# Fitting a helical minibinder to archaeal ribonuclease P protein component 1

This site asks a binder to cover exposed hydrophobic side chains on β-strands while accommodating the asparagines and lysines of the neighboring loops. Burying the former is generally favorable, but any polar group stripped of water needs a new partner. The target is archaeal ribonuclease P protein component 1, part of a tRNA-processing enzyme, and the binder has 91 residues.

Target sequence: MITSRNLVHHEFIGLNVHATSKNNESLNLKGTIIDETKNTIKIEGMDNIERVIPKKGSIFVFEIPNGEKIEIDGDILSIRPEDRIKKRFKKI

Starting binder: SPYDLSLREPDDLLSRLYNVIENPKGNDESELRFILQRFDNHYSSKGTPTANEQLLMILQLAYGIAAKSPPGPEEKRRVIQEFMDRAERRQ

A model of the two together, with the target as the first chain:
Amino acid sequence: MITSRNLVHHEFIGLNVHATSKNNESLNLKGTIIDETKNTIKIEGMDNIERVIPKKGSIFVFEIPNGEKIEIDGDILSIRPEDRIKKRFKKI
Amino acid sequence: SPYDLSLREPDDLLSRLYNVIENPKGNDESELRFILQRFDNHYSSKGTPTANEQLLMILQLAYGIAAKSPPGPEEKRRVIQEFMDRAERRQ
């Protein structure tokens, strides 16, 4: 179950997100996450256009399945997805 | 892991961009121009307003990092501003 506490270590693909540039709030984009790399998140908007967003310098507001919206600073997400997800198991 | 080859170049270029902005070197300007030209070529080949928005997000991020990175931020910001001006004229 995705929660605000475990979202950072959860797979992002399939989640809805609103990304906003820290340096220019008028540069903001919404979509469903379809891919992720160390430095980027790729989204597909309702217009069916794919957009590649840099993690650094962006603020991401994720919508999780329970309807909650979670804000995460993209600077802390600049890690390979496989490495970010693995960290969830360190507490064992 | 990503299988989309269209994402590999932007990811690699972002890593190189952060490195050249944050670490001073004797020929930083030429490397910075090369990286920014690669981004500009990549997004201009798509020819859409949404591609240009993505380019502007990258350039404004780079500008902000350059402003905070010691030493010598003014030269780097000037180069980045040149590319931002070019991208803005396309809109």
């Amino acid at each position: 179950m995705i929660t605000s506490r475990n979202l950072v270590h959860h797979e992002f693909i399939g989640l809805n997100v609103h990304a906003t540039s820290k340096n220019n709030e008028s540069l903001n984009l919404k979509g469903t996450i379809i891919d992720e790399t160390k430095n980027t998140i790729k989204i597909e908007g309702m217009d069916n256009i794919e957009r590649v967003i840099p993690k650094k310098g962006s603020i991401f507001v994720f919508e999780i399945p329970n309807g909650e919206k979670i804000e995460i600073d993209g600077d802390i997400l600049s890690i390979r997805p496989e490495d970010r997800i693995k960290k969830r198991f360190k507490k064992i | 892991s990503p299988y989309d080859l269209s994402l590999r170049e932007p990811d690699d270029l972002l890593s190189r961009l952060y490195n050249v902005i944050e670490n001073p070197k004797g020929n930083d300007e030429s490397e910075l121009r090369f990286i920014l030209q690669r981004f500009d070529n990549h997004y201009s080949s798509k020819g859409t307003p949404t591609a240009n928005e993505q380019l502007l997000m990258i350039l404004q991020l780079a500008y902000g990092i350059a402003a905070k990175s010691p030493p010598g931020p003014e030269e780097k910001r000037r180069v980045i501003q040149e590319f931002m001006d070019r991208a803005e004229r396309r809109q």

All structures here are predicted, and changes in binding are judged by a computed score rather than by experiment.

Initially, binder helix 1 sets Leu7 against target Asp35, Thr37, Lys42 and Val52, Asp11 against target Thr37 and Asn39, and Tyr18 and Glu22 against target Lys56. Helix 3 covers a patch that includes target Leu27 and Pro54. Each round mutates the current lead, the best design so far, and is compared with it.

## Round 1: threonine 50 to valine, arginine 77 to methionine

This pair scores far below the starting design. Binder Thr50 originally rests against target Arg51, while Arg77, on helix 4, has no lasting target contact. Valine replaces a hydroxyl with a methyl, but the variant cannot be placed reliably, so contacts cannot show which mutation is responsible.

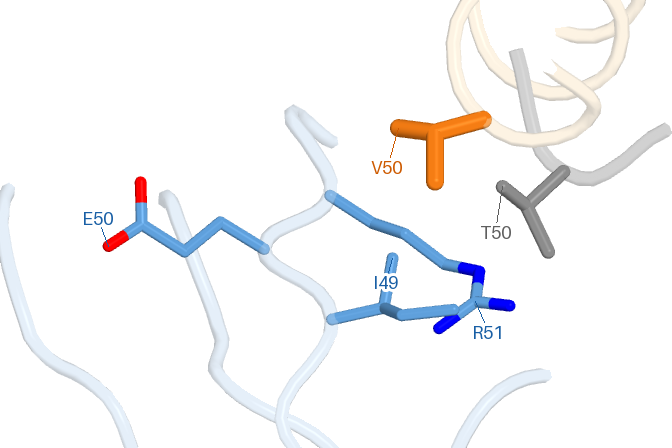
Threonine 50 to valine beside target Ile49, Glu50 and Arg51, with the old side chain gray, the new one orange and target residues blue. Dashes in these pictures mark polar contacts in a single prediction; only those that persist from model to model count as bonds in the text.

## Round 2: arginine 86 to glutamate

The mutation is predicted to destabilize the complex greatly, and the starting design stays. Neither side chain at this helix 4 position holds on to the target, yet the binder shifts. Reversing the charge may disturb the binder's fold or longer-range electrostatics.

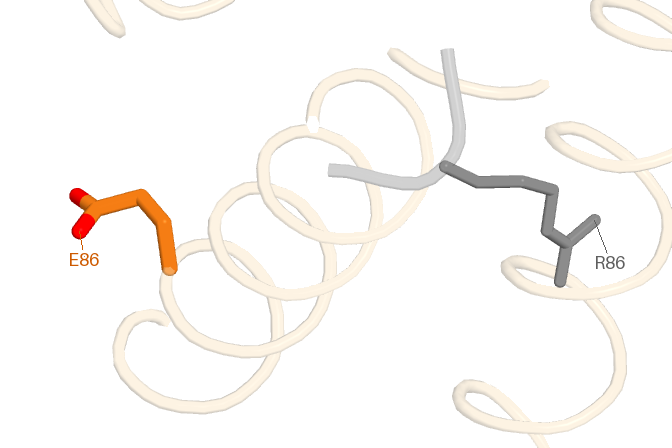
Arginine 86 to glutamate, with the old binder overlaid on the new pose and no target residue nearby.

## Round 3: phenylalanine 34 to arginine, glycine 64 to proline

Together these score above the start and become the current lead. On helix 3, Gly64 only grazes target Asn23, whereas the proline ring packs against it. Position 34, on helix 2, stays out of the interface. The added packing is a plausible cause, but other helix 3 contacts rearrange too, and neither mutation is tested alone.

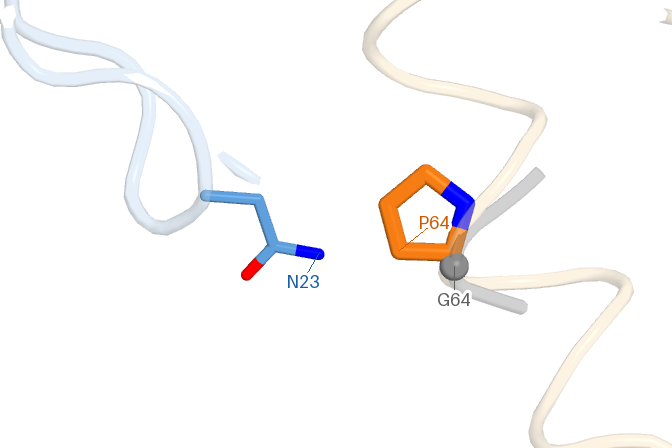
Glycine 64 to proline beside target Asn23.

## Round 4: threonine 50 to glutamate

This mutation is predicted to stabilize the complex and is carried forward. In the current lead Thr50 lies against target Ile49, and glutamate does the same, so that contact does not explain the gain. Farther along helix 3, binder Gln60 leaves target Leu27 for Ser26 and gains a backbone hydrogen bond with target Asn24.

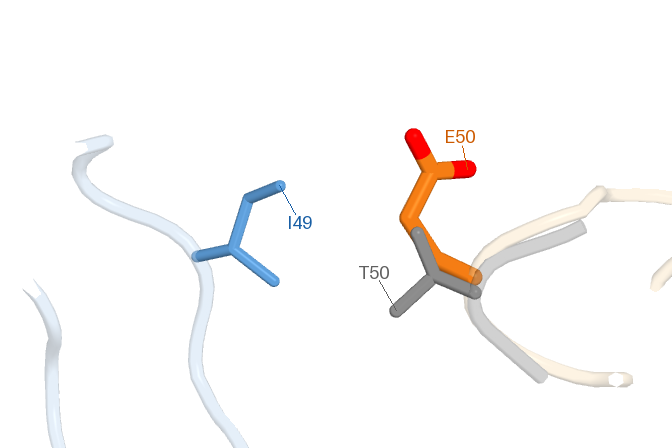
Threonine 50 to glutamate next to target Ile49.

## Round 5: proline 73 to alanine

The score is essentially unchanged, so proline stays. Neither residue makes a persistent target contact from this spot on helix 4.

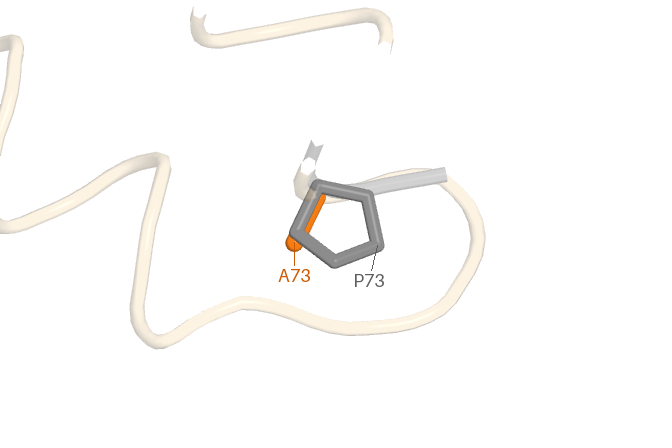
Proline 73 to alanine, with no target residue close enough to show.

## Round 6: aspartate 11 to leucine, glutamate 50 to arginine

By the score, this variant is far inferior to the current lead. Binder Asp11 hydrogen-bonds to target Thr37 and Asn39, which a leucine side chain cannot do, and arginine reverses the charge beside target Ile49. Either could hurt, and no trustworthy binding arrangement emerges to distinguish them.

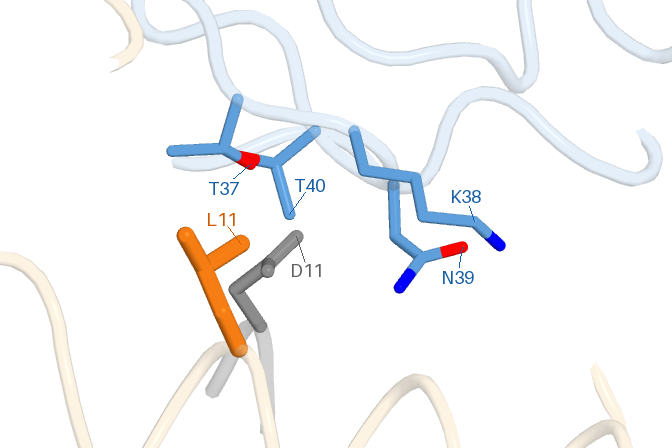
Aspartate 11 to leucine, overlaid on the earlier pose near target Thr37, Lys38, Asn39 and Thr40.

## Round 7: serine 15 to aspartate, arginine 77 to methionine

The pair scores level with the current lead and is not kept. Binder Asp15 retains serine's hydrogen bond to target Asn39 and adds a salt bridge to target Lys38, while binder Leu14 loses target Pro54. Exposed salt bridges often barely repay their desolvation cost, which may apply here. Met77 makes no steady contact and appears tolerated, casting suspicion on valine in round 1.

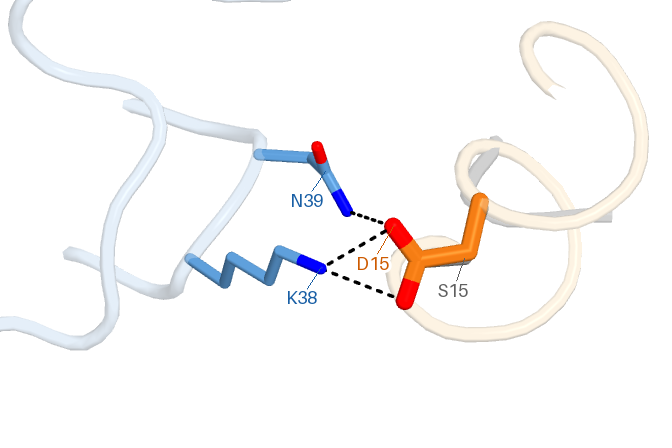
Serine 15 to aspartate beside target Lys38 and Asn39.

## Round 8: leucine 61 to threonine, isoleucine 65 to tyrosine

These helix 3 mutations are predicted to destabilize the complex and are dropped. Thr61 keeps leucine's contacts with target Ser21 and Pro54 and adds Gly57. Tyr65 touches target Lys56, as isoleucine does, but also reaches Gly57 and hydrogen-bonds to Asp75. The binder shifts, however, and its Gln60 loses target Asn24 and Ser26, suggesting that the new contacts cost fit elsewhere.

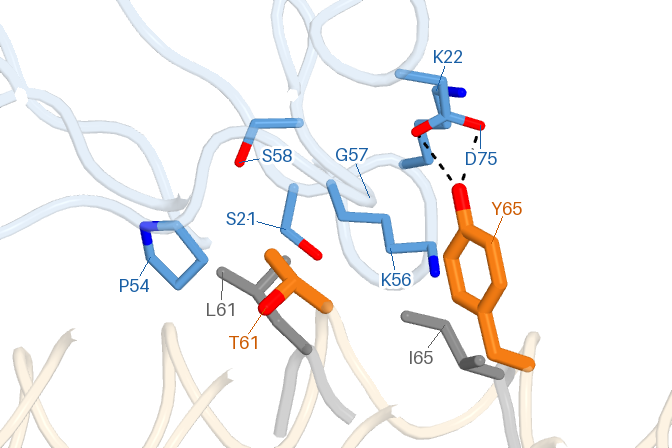
Leucine 61 to threonine and isoleucine 65 to tyrosine among target Ser21, Pro54, Lys56, Gly57 and Asp75.

## Round 9: proline 10 to leucine, asparagine 27 to phenylalanine, arginine 77 to methionine

The trio is superior by the score, and all three join the current lead. Unlike proline, Leu10 brushes target Val52, while binder positions 27 (in a loop) and 77 remain off the interface. Binder Gln54, Ile58 and Leu61 gain packing against target Arg51, Pro54 and Gly57, respectively. Replacing proline might let helix 1 settle differently, but the credit cannot be divided.

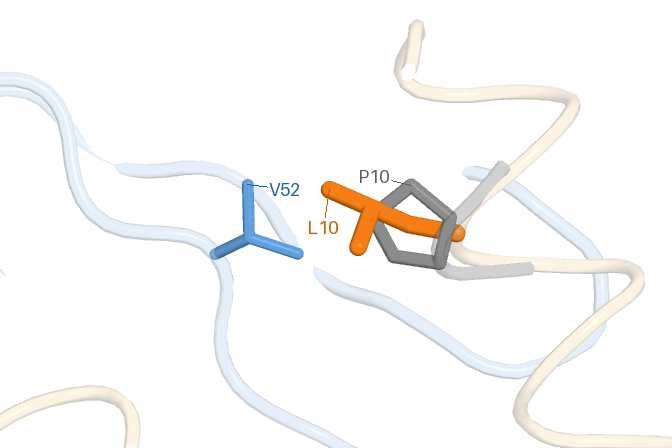
Proline 10 to leucine near target Val52.

## Round 10: aspartate 11 to glutamine

Glutamine scores below the current lead. It preserves hydrogen bonds to target Thr37 and Asn39 and to the backbone of Lys38 and Asn39. However, the bonds to target Asn39 from this residue's own backbone and from binder Ser15 disappear. A short, charged carboxylate seems to fit this loop better than a longer, neutral amide.

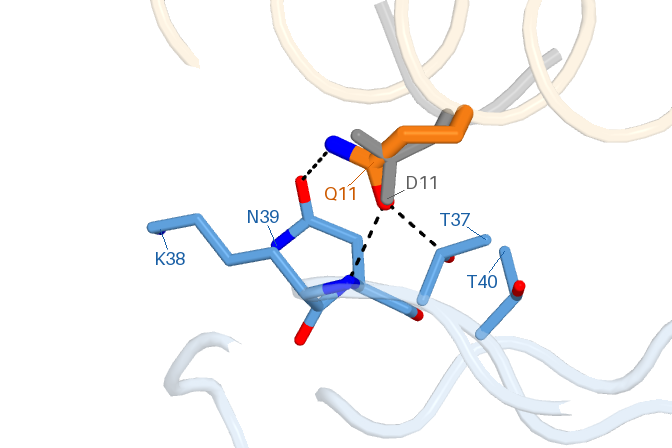
Aspartate 11 to glutamine against target Thr37, Lys38, Asn39 and Thr40.

## Round 11: leucine 7 to asparagine, tyrosine 18 to aspartate

A large destabilization is predicted for this pair. Asn7 trades leucine's packing on target Asp35, Thr37 and Val52 for hydrogen bonds to Asp35 and Thr40. Asp18 hardly reaches target Lys56, which tyrosine lies against. Helix 1 probably loses more in nonpolar contact than the short polar groups return.

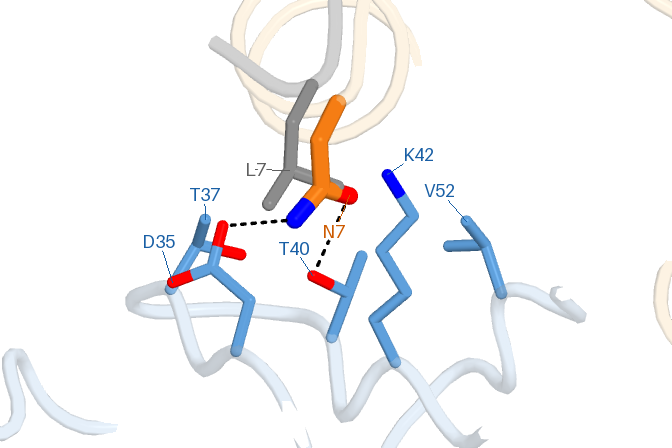
Leucine 7 to asparagine among target Asp35, Thr37, Thr40 and Val52.

## Round 12: aspartate 11 to tyrosine, leucine 14 to methionine

This variant falls far below the current lead in score and has no dependable placement. Tyrosine puts a bulky ring where binder Asp11 bonds to the target's Asn39 loop, a likely problem. Replacing binder Leu14, which sits on target Asn39 and Pro54, may contribute too.

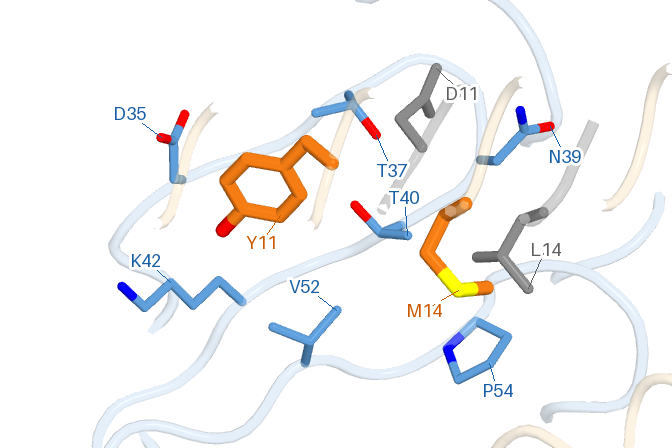
Aspartate 11 to tyrosine and leucine 14 to methionine near target Thr37, Asn39 and Pro54.

## Round 13: glutamine 60 to asparagine

Shortening this side chain makes no real difference to the score, and glutamine stays. Binder Gln60 now only skims target Asn24 and Ser26. Asparagine makes a backbone hydrogen bond to the first and packs on the second, apparently to little benefit.

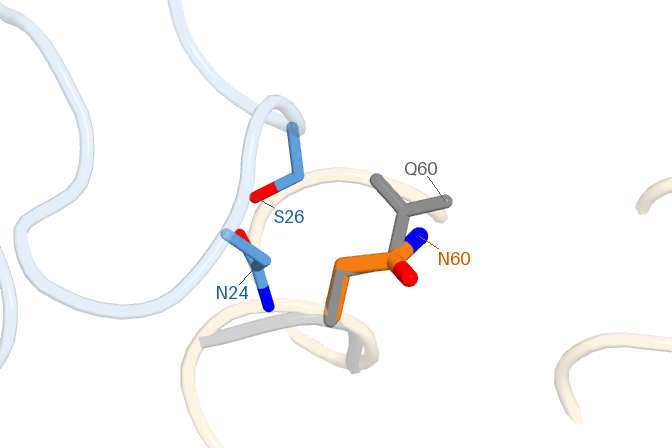
Glutamine 60 to asparagine beside target Asn24 and Ser26.

## Round 14: serine 15 to aspartate, glutamate 50 to threonine, valine 79 to isoleucine

The combination is inferior by the score. Binder Asp15 again pairs with target Lys38, position 50 moves from target Ile49 to Arg51, and position 79 on helix 4 stays uninvolved. Binder Leu14 and Met57 lose target Pro54, and Glu22 loses its salt bridge to target Lys56. Undoing round 4 plausibly accounts for some of the decline.

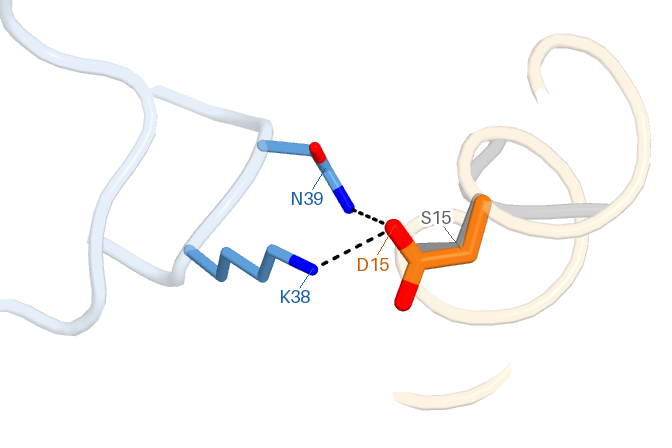
Serine 15 to aspartate with target Lys38 and Asn39.

## Round 15: aspartate 11 to glutamine, tyrosine 18 to aspartate, glutamate 50 to leucine

These three are predicted to destabilize the complex severely. They alter the partners of target Asn39, Lys56 and Ile49 at once, and the binder's position becomes uncertain. Gln11 alone costs less, so the other mutations probably compound the damage.

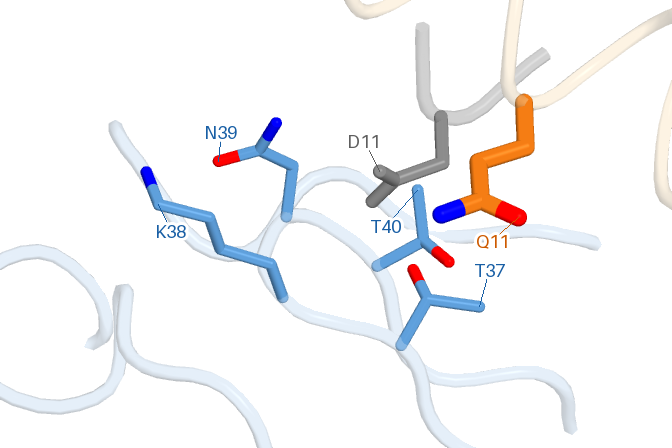
Aspartate 11 to glutamine near target Thr37, Lys38, Asn39 and Thr40.

## Round 16: leucine 7 to arginine, glutamine 37 to aspartate, glutamate 50 to proline

The result roughly ties the current lead, which stays. Binder Arg7 loses target Val52 but still packs on Asp35 and Thr37, adding a salt bridge to Asp35. Its long aliphatic stem may partly replace leucine, as asparagine seemingly cannot. Binder Pro50 keeps the contact with target Ile49, and binder position 37 remains outside the interface.

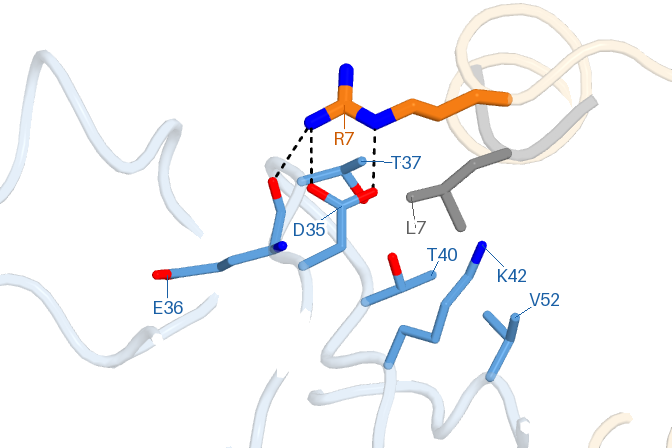
Leucine 7 to arginine among target Asp35, Glu36, Thr37 and Val52.

## Round 17: aspartate 11 to tyrosine, methionine 57 to lysine, leucine 61 to tryptophan

This set scores far below the current lead, and the binder docks differently. Tyr11 abandons the target's Asn39 loop for target Leu15 and Phe62, while Trp61 moves from the target's Pro54 patch to its Ile64 and Ile70. Lys57 keeps none of methionine's packing on target Leu27, Ile53 and Pro54. The original site probably cannot accommodate the combined bulk and charge.

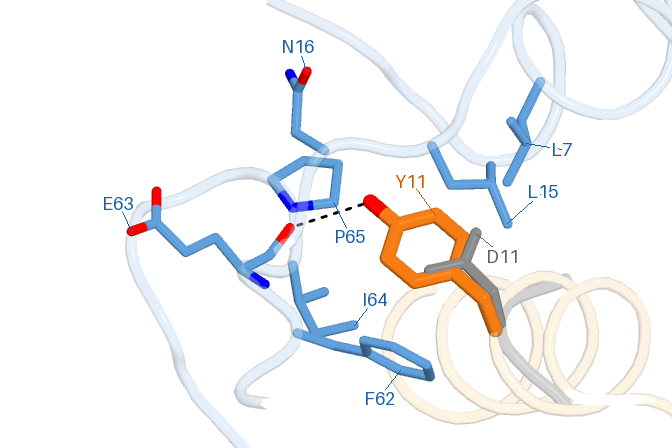
Aspartate 11 to tyrosine near target Leu15, Phe62 and Glu63, with the old binder overlaid on the new pose.

## Round 18: glutamate 50 to phenylalanine, glutamine 54 to phenylalanine, proline 64 to asparagine

Predicted stability is about the same, so none is adopted. Binder Phe54 gives up glutamine's hydrogen bond to the target Val52 backbone but reaches target Leu27 and Leu29. Phe50 leaves target Ile49 and just grazes Arg51, and Asn64 replaces packing on target Asn23 with a hydrogen bond. Gains and losses may cancel.

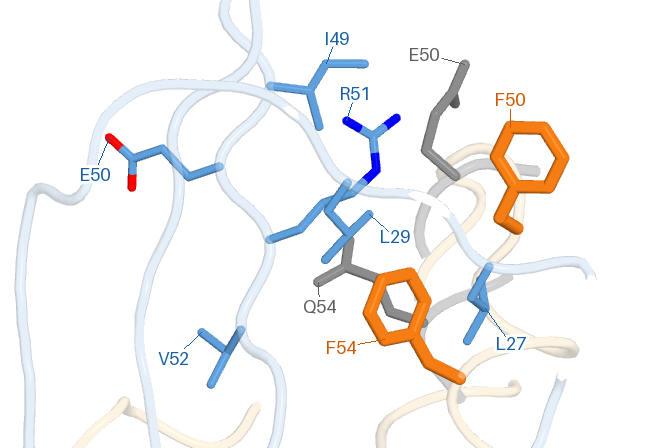
Glutamine 54 and glutamate 50 to phenylalanine near target Leu27, Leu29, Ile49 and Arg51.

## Round 19: tyrosine 18 to aspartate, glutamate 50 to glutamine

The pair scores below the current lead. Binder Gln50 still rests on target Ile49, but Asp18 makes only glancing contact with target Asn39 and Lys56. Although the mutations are not separated, this suggests that a ring against the lysine's hydrocarbon stem is worth more than a short acid nearby.

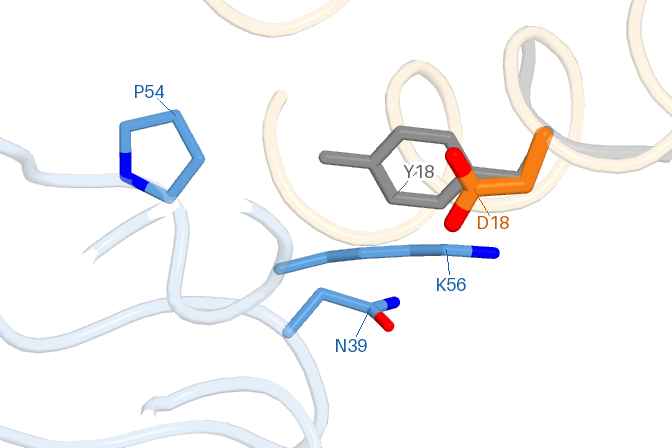
Tyrosine 18 to aspartate near target Asn39, Pro54 and Lys56.

## The resulting design

The best design is the one from round 9, which scores far above the start and has a confidently predicted interface. Its new residues are Arg34 and Pro64 from round 3, Glu50 from round 4, and Leu10, Phe27 and Met77 from round 9.

Final binder: SPYDLSLRELDDLLSRLYNVIENPKGFDESELRRILQRFDNHYSSKGTPEANEQLLMILQLAYPIAAKSPPGPEEKMRVIQEFMDRAERRQ

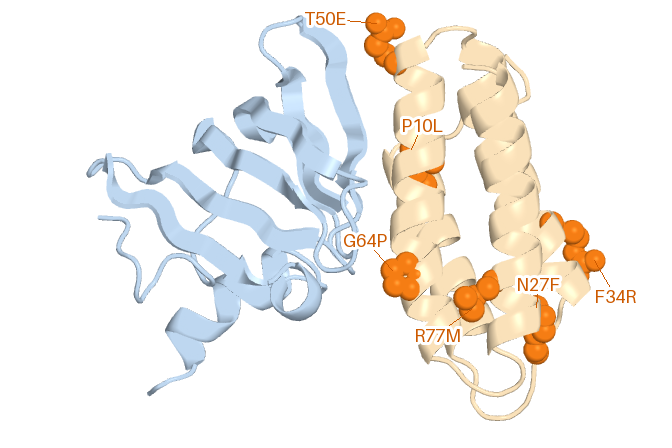
The final complex, with the target pale blue, the binder pale orange and side chains that differ from the start as orange spheres.

## What this target wants from a binder

On helix 1, the predictions favor aspartate at position 11, hydrogen-bonded to target Thr37 and the Lys38–Asn39 loop and flanked by binder Leu14 and Ser15. Every variant replacing it scores lower. They also favor a side chain long enough to pack at position 7, leucine or possibly arginine, and Tyr18 alongside Glu22 against target Lys56. The evidence at positions 7 and 18 comes only from combined mutations.

On helix 3, the favored design covers target Leu27, Ile53 and Pro54 with nonpolar Met57, Ile58 and Leu61, and sets Pro64 and Ile65 against target Asn23 and Lys56. Glutamate outscores threonine at binder position 50, although proline and phenylalanine are tolerated in combinations. Positions 54, 60 and 64 also allow some variation.

The predictions argue against shrinking positions 7 and 18 to short polar residues, or loading positions 57 and 61 with charge and bulk, though neither pair is resolved into individual effects. Extra hydrogen bonds and salt bridges do not reliably raise the score. Even residues away from the interface need care, since reversing the charge of binder Arg86 alone carries a large predicted cost.